# A nanobody against a HigA antidote protein

The target is a HigA family addiction module antidote protein from Hyphomicrobiales.

Target sequence: MRHKIPPTHPGEVLKEDFLGPMDMSANKLASHIGVPTNRITAIIRGERGVTAETALLFARAFGMSSDFWMGLQNSYDIETARDESEARISAVRKLPALNKKKAA

Starting nanobody, numbered sequentially along the chain: QVKLQQSGGGLVQPGGSLRLSCAASESVRRILRTGWYRQAPGNQRELVATIIMDEMIFYADSVKGRFTISRDNAKNTVYLQMNNLEPGDTAVYYCNLRQLDPGFRRVEYWGQGTQVTVSS

Here is the predicted structure of the unmutated complex.
């Protein structure tokens, strides 16, 4: 098992792997897709998640599937919740099978 | 573990051409981007050329029209064709690959570096 690595926020990917290499500012991206600049900067800083609407806007802007962005957000949310509620989650037991039959 | 093996490079006169290669030790899934950086002595490492999501290609302004990045997926190799080389292109060139692992975490790999020297 790898030592735990912090979950990757979608904003890190946006900044480091899209905008940075493209030499594109948050303001320019925001203007291009018709949203306030602070939405983009908040995502980059990890203060705001990527919603379904934002994922669709990014998908159109970058020519890719919205599932990419929603996958990043989903993984971030799951791993964050796991870290925050580990004991509570671990205490939940699997439900009994509904089809348990009597021995014949 | 993925290993990036670089080849090519060397000494060339101004106006010459070189082709750099960077082969991954195995097939890599979910590549975010792959590209080339360079670092001259006393300077920070800078992006030269990159392919984002196997679709979008970007070049630093200083190399546009002279350098071409390409990828051969069957050989797991990315190339940098460098034409009309100038003394300012002298640097150690590094290939870089970034992927998402199955848990959607960013993972980054660097090649070992290849010296390119352009001198009259």
């Amino acid at each position: 098992m790898r030592h735990k690595i912090p979950p990757t926020h979608p904003g890190e990917v946006l900044k480091e792997d899209f905008l940075g290499p493209m030499d594109m500012s948050a303001n320019k991206l925001a203007s291009h897709i018709g949203v306030p600049t602070n939405r983009i900067t908040a995502i980059i800083r990890g203060e705001r998640g990527v919603t379904a609407e934002t994922a669709l806007l990014f998908a159109r802007a970058f020519g890719m599937s919205s599932d990419f962005w929603m996958g990043l957000q989903n993984s971030y949310d799951i791993e964050t919740a796991r870290d925050e509620s580990e004991a509570r989650i671990s205490a939940v037991r699997k439900l009994p099978a509904l089809n348990k039959k009597k021995a014949a | 573990q993925v290993k990036l093996q670089q080849s090519g490079g060397g000494l060339v006169q101004p106006g010459g051409s070189l082709r750099l290669s960077c082969a991954a030790s195995e097939s890599v899934r979910r590549i975010l981007r792959t590209g080339w950086y360079r670092q001259a002595p006393g300077n920070q490492r800078e992006l030269v050329a990159t392919i984002i999501m196997d679709e979008m290609i970007f070049y630093a302004d200083s190399v546009k029209g002279r350098f071409t990045i390409s990828r051969d997926n069957a050989k797991n190799t990315v190339y940098l064709q460098m034409n009309n080389l100038e003394p300012g292109d002298t640097a150690v060139y590094y290939c870089n690959l970034r992927q998402l692992d199955p848990g959607f975490r960013r993972v980054e790999y660097w090649g070992q570096g290849t010296q390119v020297t352009v001198s009259s």

All structures and outcomes here are computed predictions, untested by experiment.

## CDR1, CDR3 and the target's acidic residues

We begin with R98H+L100Y+R105S, all in CDR3. R98 and R105 form salt bridges with target D17 and E79, while L100 rests on target F68 and L72. The variant ranks lower than the starting design, which remains our template. Both bridges disappear and Y100 keeps only target F68, so lost charge pairing is a plausible cause.

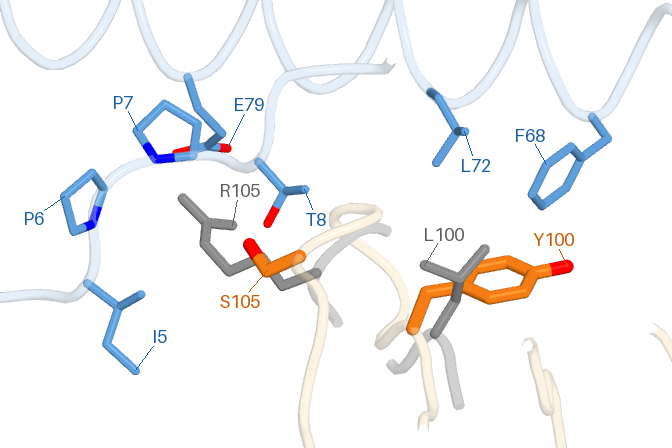
R105S and L100Y, with old side chains gray, new ones orange, and target residues including I5, F68, L72 and E79 blue. Only one of the repeated predictions is pictured each time, with dashes for its possible hydrogen bonds; some don't hold up in repeat predictions, and the text doesn't count them.

R33H+F104S+R105S involves CDR1 too. R33 pairs with target D17, F104 covers target G71, L72 and S75, and R105 holds target I5 and E79. By the model, this variant is less likely to bind. Each newcomer makes a hydrogen bond, apparently too little to replace two salt bridges and an aromatic face.

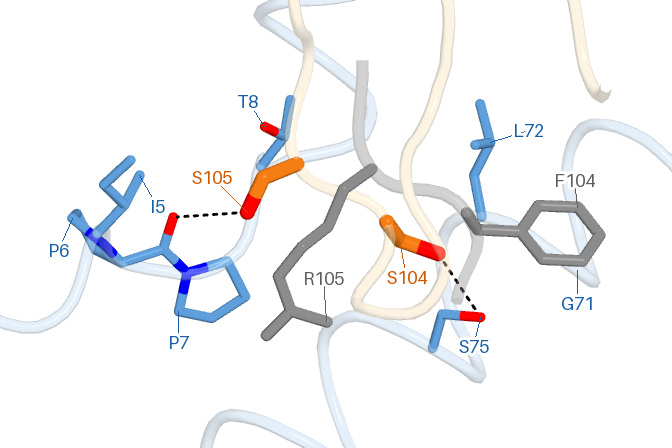
R105S and F104S near target I5, P6, L72 and S75.

In L32R+F58Q+R98M, the original residues touch target F68, M22 and D17, respectively. The combination ranks lower. R32 finds salt bridges with target E12, E16 and D17, but leaves F68. Q58 shifts to target P21, and M98 has no stable partner. The new ion pairs seemingly cannot cover the losses.

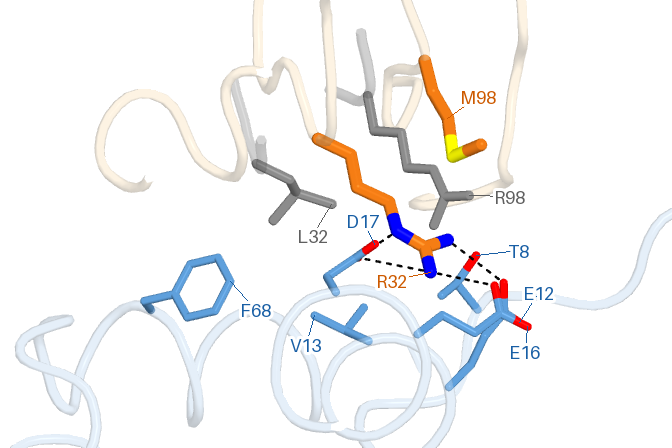
L32R and R98M beside target E12, E16, D17 and F68.

Next comes R33N+L100T+R106G. R33 contacts target D17, L100 meets target F68 and L72, and R106 stretches across target T8, V13 and E16, pairing with E12 and D17. The variant ranks far lower, and the model cannot place it reliably. Removing two positive charges from an acidic site probably contributes.

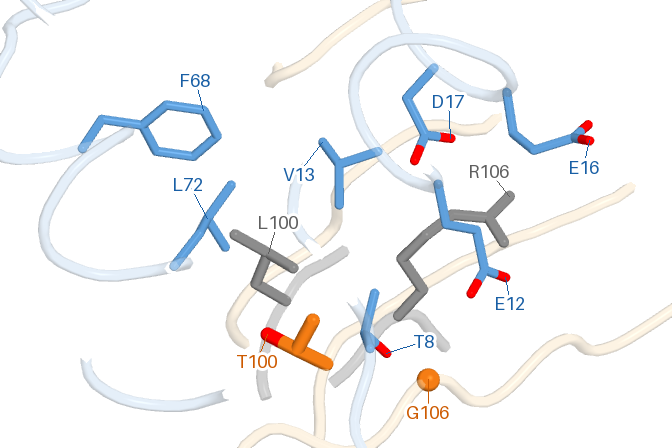
R106G and L100T with target E12, D17, F68 and L72.

F58M+L100I+G103H alters a CDR2 ring on target M22, the leucine on target F68 and L72, and a glycine grazing target S75. Binding is less likely, by the model. I100 retains both partners and the H103 backbone bonds to target S75, but M58 only brushes target P21. Binder L47 and I52 also lose target P21 and F18, suggesting looser hydrophobic packing.

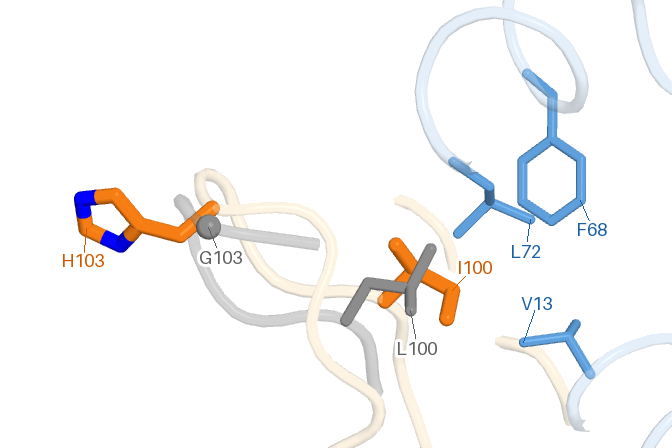
L100I and G103H with target V13, F68 and L72.

R33Y+R105V+R106H replaces three arginines that together pair with target E12, D17 and E79. It ranks far lower and yields no dependable complex. None of the replacements is reliably positive, so charge complementarity may again be the issue.

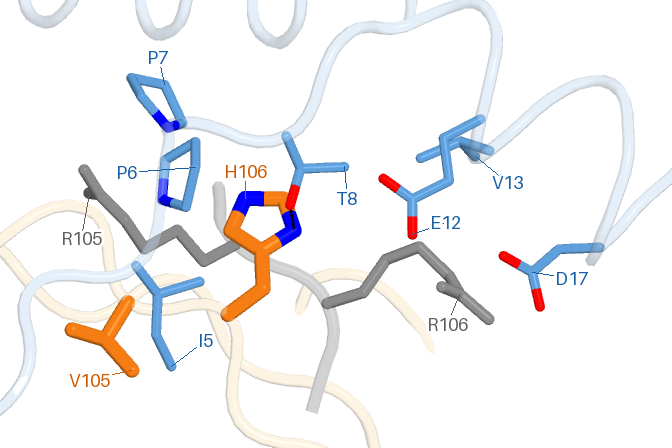
R106H and R105V near target I5, T8, E12 and D17.

R33G alone removes a side chain that pairs with target D17, bonds to the E16 backbone and leans on P21. It ranks higher and becomes the template. G33 makes no lasting contact, and binder R106 even loses its bridge to target E12, so the contacts do not explain the gain. Perhaps three binder arginines, R33, R98 and R106, crowd target D17.

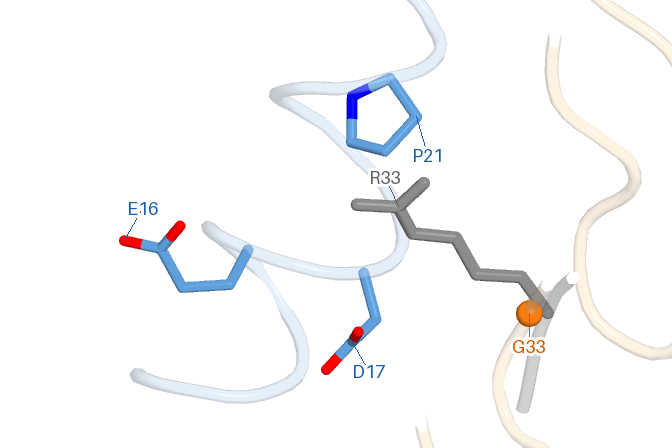
R33G beside target E16, D17 and P21.

## CDR2, its neighboring loops and the target helices

L32G+M56K+R106I changes a leucine against target D17 and F68, a methionine skimming target F62, and an arginine still paired with target D17. The model finds binding far less likely and settles on no clear arrangement. Lost packing and a lost salt bridge could both matter.

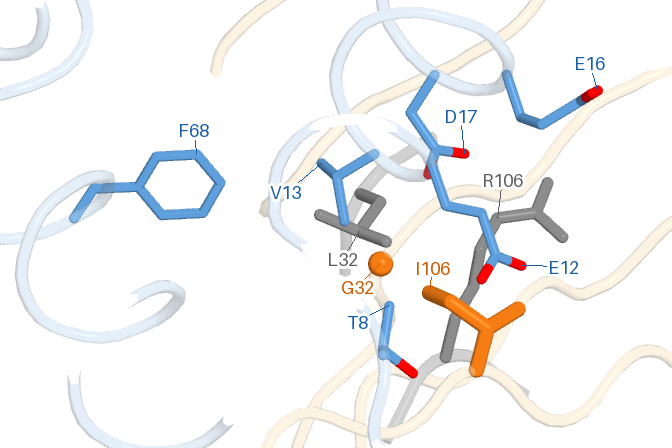
R106I and L32G with target T8, E16, D17 and F68.

In F58V+G103T+F104L, F58 starts on target M22, G103 near target S75, and F104 across target G71, L72 and S75. This variant ranks higher, and all three substitutions carry forward. V58 touches lightly, the T103 backbone bonds to target S75, and L104 retains target L72 and S75. Binder M53 and R105 pick up target M64 and P7. Smaller hydrophobes may let the loops seat better, though no single substitution can claim the gain.

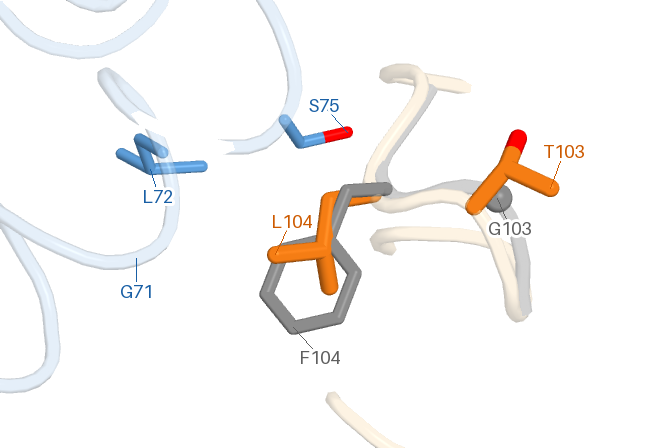
F104L and G103T against target G71, L72 and S75.

M56I exchanges a CDR2 methionine that now lies on target M22. The ranking is essentially unchanged, and the template keeps M56. I56 merely grazes target F62 and M64, suggesting that the methionine's contact is dispensable.

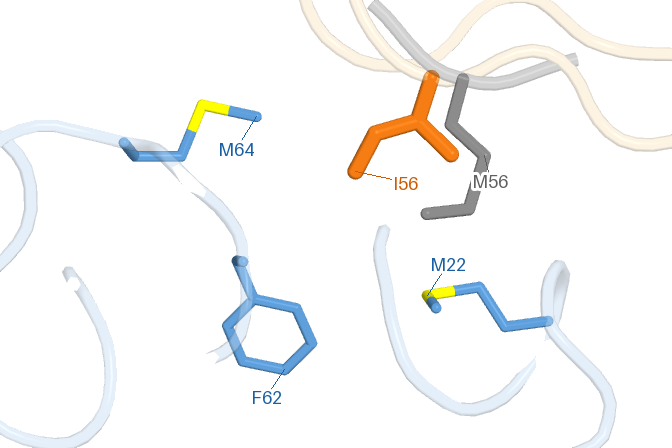
M56I with target M22, F62 and M64.

V58I+L100V+V107F involves a light contact with target P21 and M22, the leucine on target L72, and a valine without a regular partner. It ranks far lower. I58 packs against target M22, but neither V100 nor F107 engages, and binder L104 also loses target L72. Uncovering that leucine is the likeliest cost.

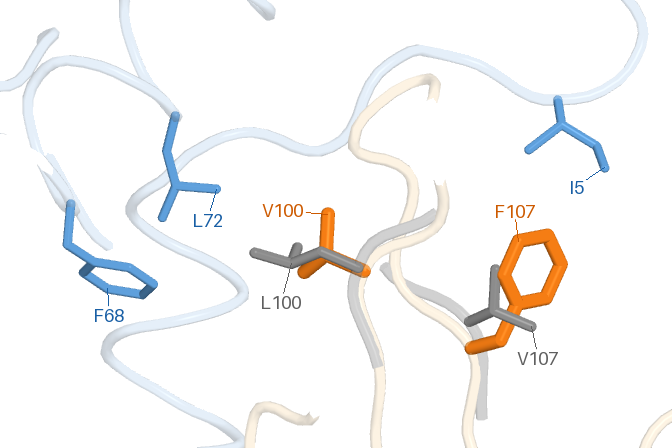
L100V and V107F near target I5, F68 and L72.

R98P+L100V+R105P changes CDR3 residues that meet target D17, L72 and E79, respectively. Predicted binding becomes far less likely, with no trustworthy placement. Besides removing two salt bridges, the prolines may distort the loop.

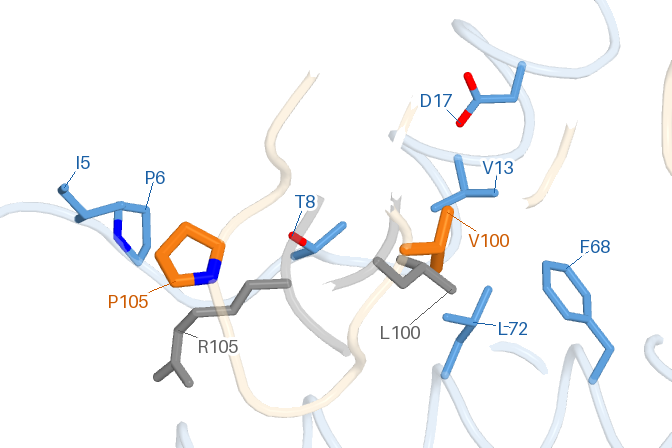
R105P and L100V with target I5, P6, F68 and L72.

L32Q puts an amide in place of the CDR1 leucine lying against target D17 and F68. The variant ranks far lower. Q32 touches the same two residues, so the contacts alone give no explanation. I suspect that shielding a polar group from water beside that aromatic ring is costly.

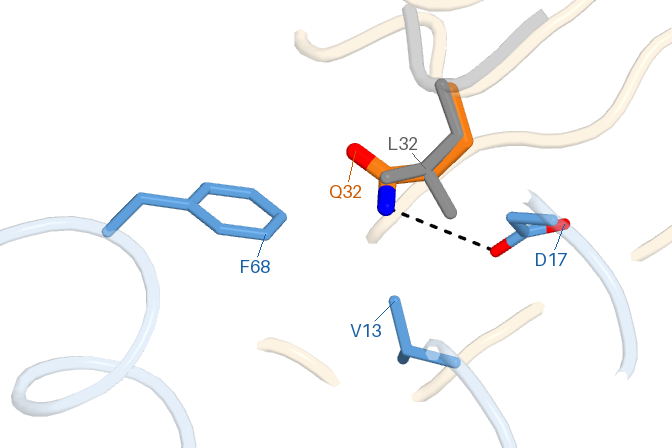
L32Q beside target V13, D17 and F68.

In I52W+M56R+T103S, I52 and M56 start on target F18 and M22, and the T103 backbone bonds to target S75. The result ranks lower. W52 keeps target F18 and bonds to the D17 backbone, but R56 and S103 make only glancing contact. Binder M53 loses target M64 and F68, and L47 loses target P21, as though the added bulk displaces its neighbors.

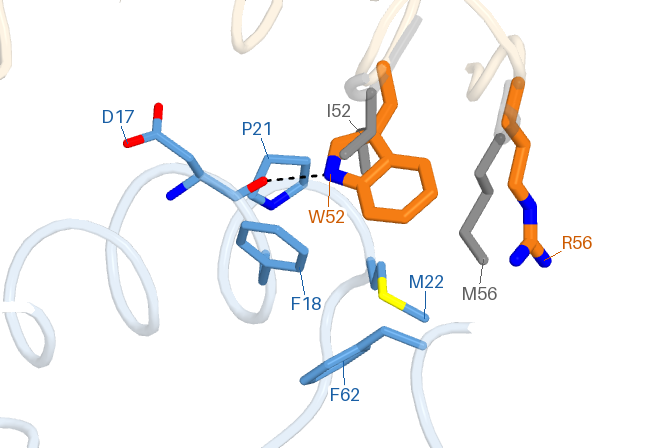
I52W and M56R near target D17, F18, P21 and M22.

## CDR3 between the target's N terminus and helices

T103S+L104I+R106Y alters residues on target S75, L72 and the acidic patch around D17, respectively. By the model it is far less likely to bind, and its position is uncertain. Losing the charge of R106 is the obvious suspect, although the two conservative substitutions may contribute.

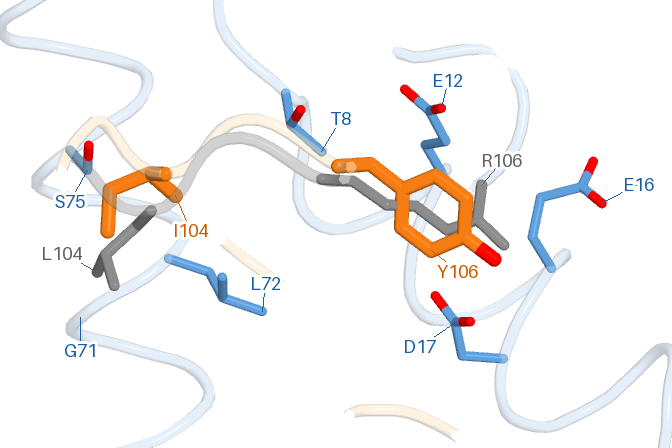
R106Y and L104I laid onto the template's pose, with target T8, D17, L72 and S75.

M56I+Q99N+V107L revisits the methionine on target M22, along with two CDR3 residues lacking steady contacts. It ranks higher and becomes the template. L107 reaches target I5 and T103 gains target E79, while I56 skims target F62 and N99 remains unengaged. Since M56I alone is neutral, the added CDR3 packing is a reasonable explanation.

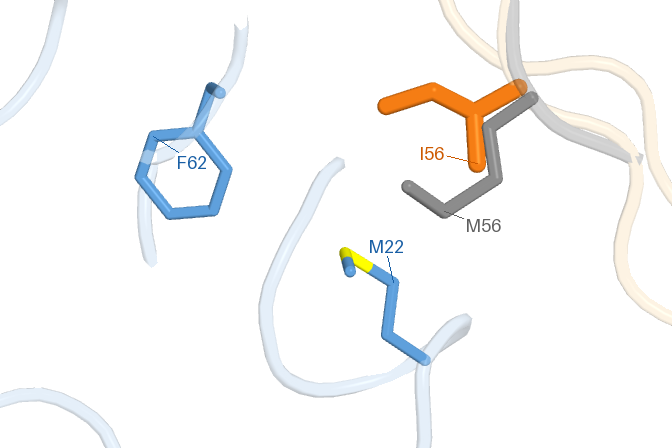
M56I with target M22 and F62.

In G33S+R98K+T103G, G33 has no regular partner, R98 pairs with target D17, and T103 contacts target H3, S75 and E79. The model rates binding less likely. S33 adds no contact, K98 fails to keep the salt bridge, and G103 only brushes target S75. Lysine may lack arginine's geometry here, and glycine may loosen the loop.

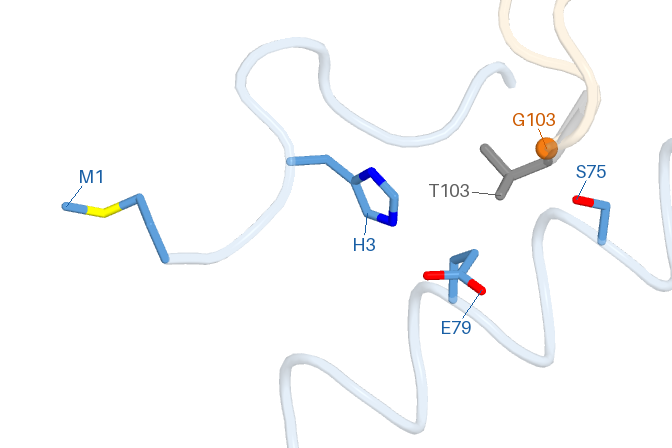
T103G near target H3, S75 and E79.

L100E places a carboxylate where leucine meets target L72. It ranks far lower. E100 scarcely reaches that residue, binder L104 loses it too, and T103 lets go of target S75 and E79. A charge on this hydrophobic patch appears to unseat the neighboring stretch of CDR3.

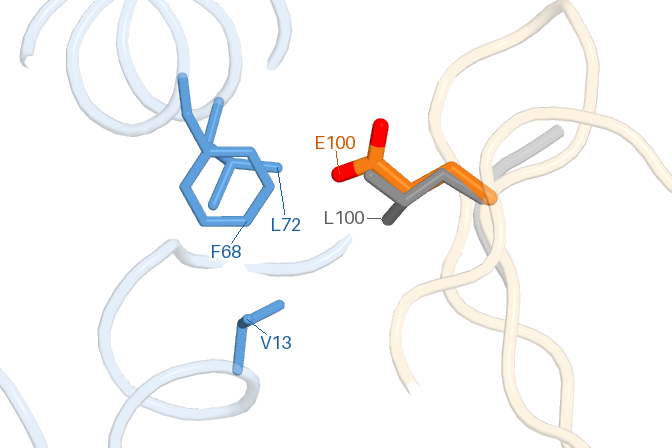
L100E beside target V13, F68 and L72.

## The whole interface

The best design carries R33G+M56I+F58V+Q99N+G103T+F104L+V107L. It ranks far higher than the start, with a confidently predicted interface.

Final sequence: QVKLQQSGGGLVQPGGSLRLSCAASESVRRILGTGWYRQAPGNQRELVATIIMDEIIVYADSVKGRFTISRDNAKNTVYLQMNNLEPGDTAVYYCNLRNLDPTLRRLEYWGQGTQVTVSS

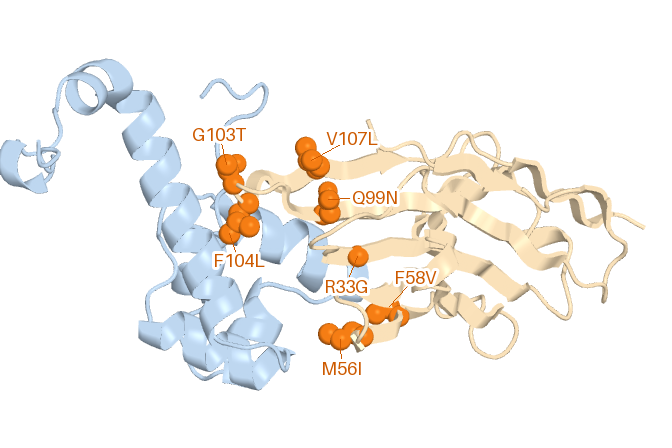
The final complex, with the target pale blue, the binder pale orange and the substituted side chains as orange spheres.

The predictions favor hydrophobic packing bordered by arginines. Binder L32 covers target F68, and L100 and L104 cover target L72. Single substitutions give the clearest warnings: avoid glutamine at 32 and glutamate at 100. Binder L47, I52, M53 and V58 extend the nonpolar surface over target F18, P21, M22 and M64.

They also favor keeping R98 and R106 on target D17, and R105 on target E79 and D83. Threonine at 103 and leucine at 107 add packing near the target's N terminus, while extra bulk in CDR2 and prolines in CDR3 look unhelpful. These preferences rest on combined substitutions, so they are less certain. A salt bridge is not always worth keeping, however: at binder position 33, the model prefers glycine to arginine.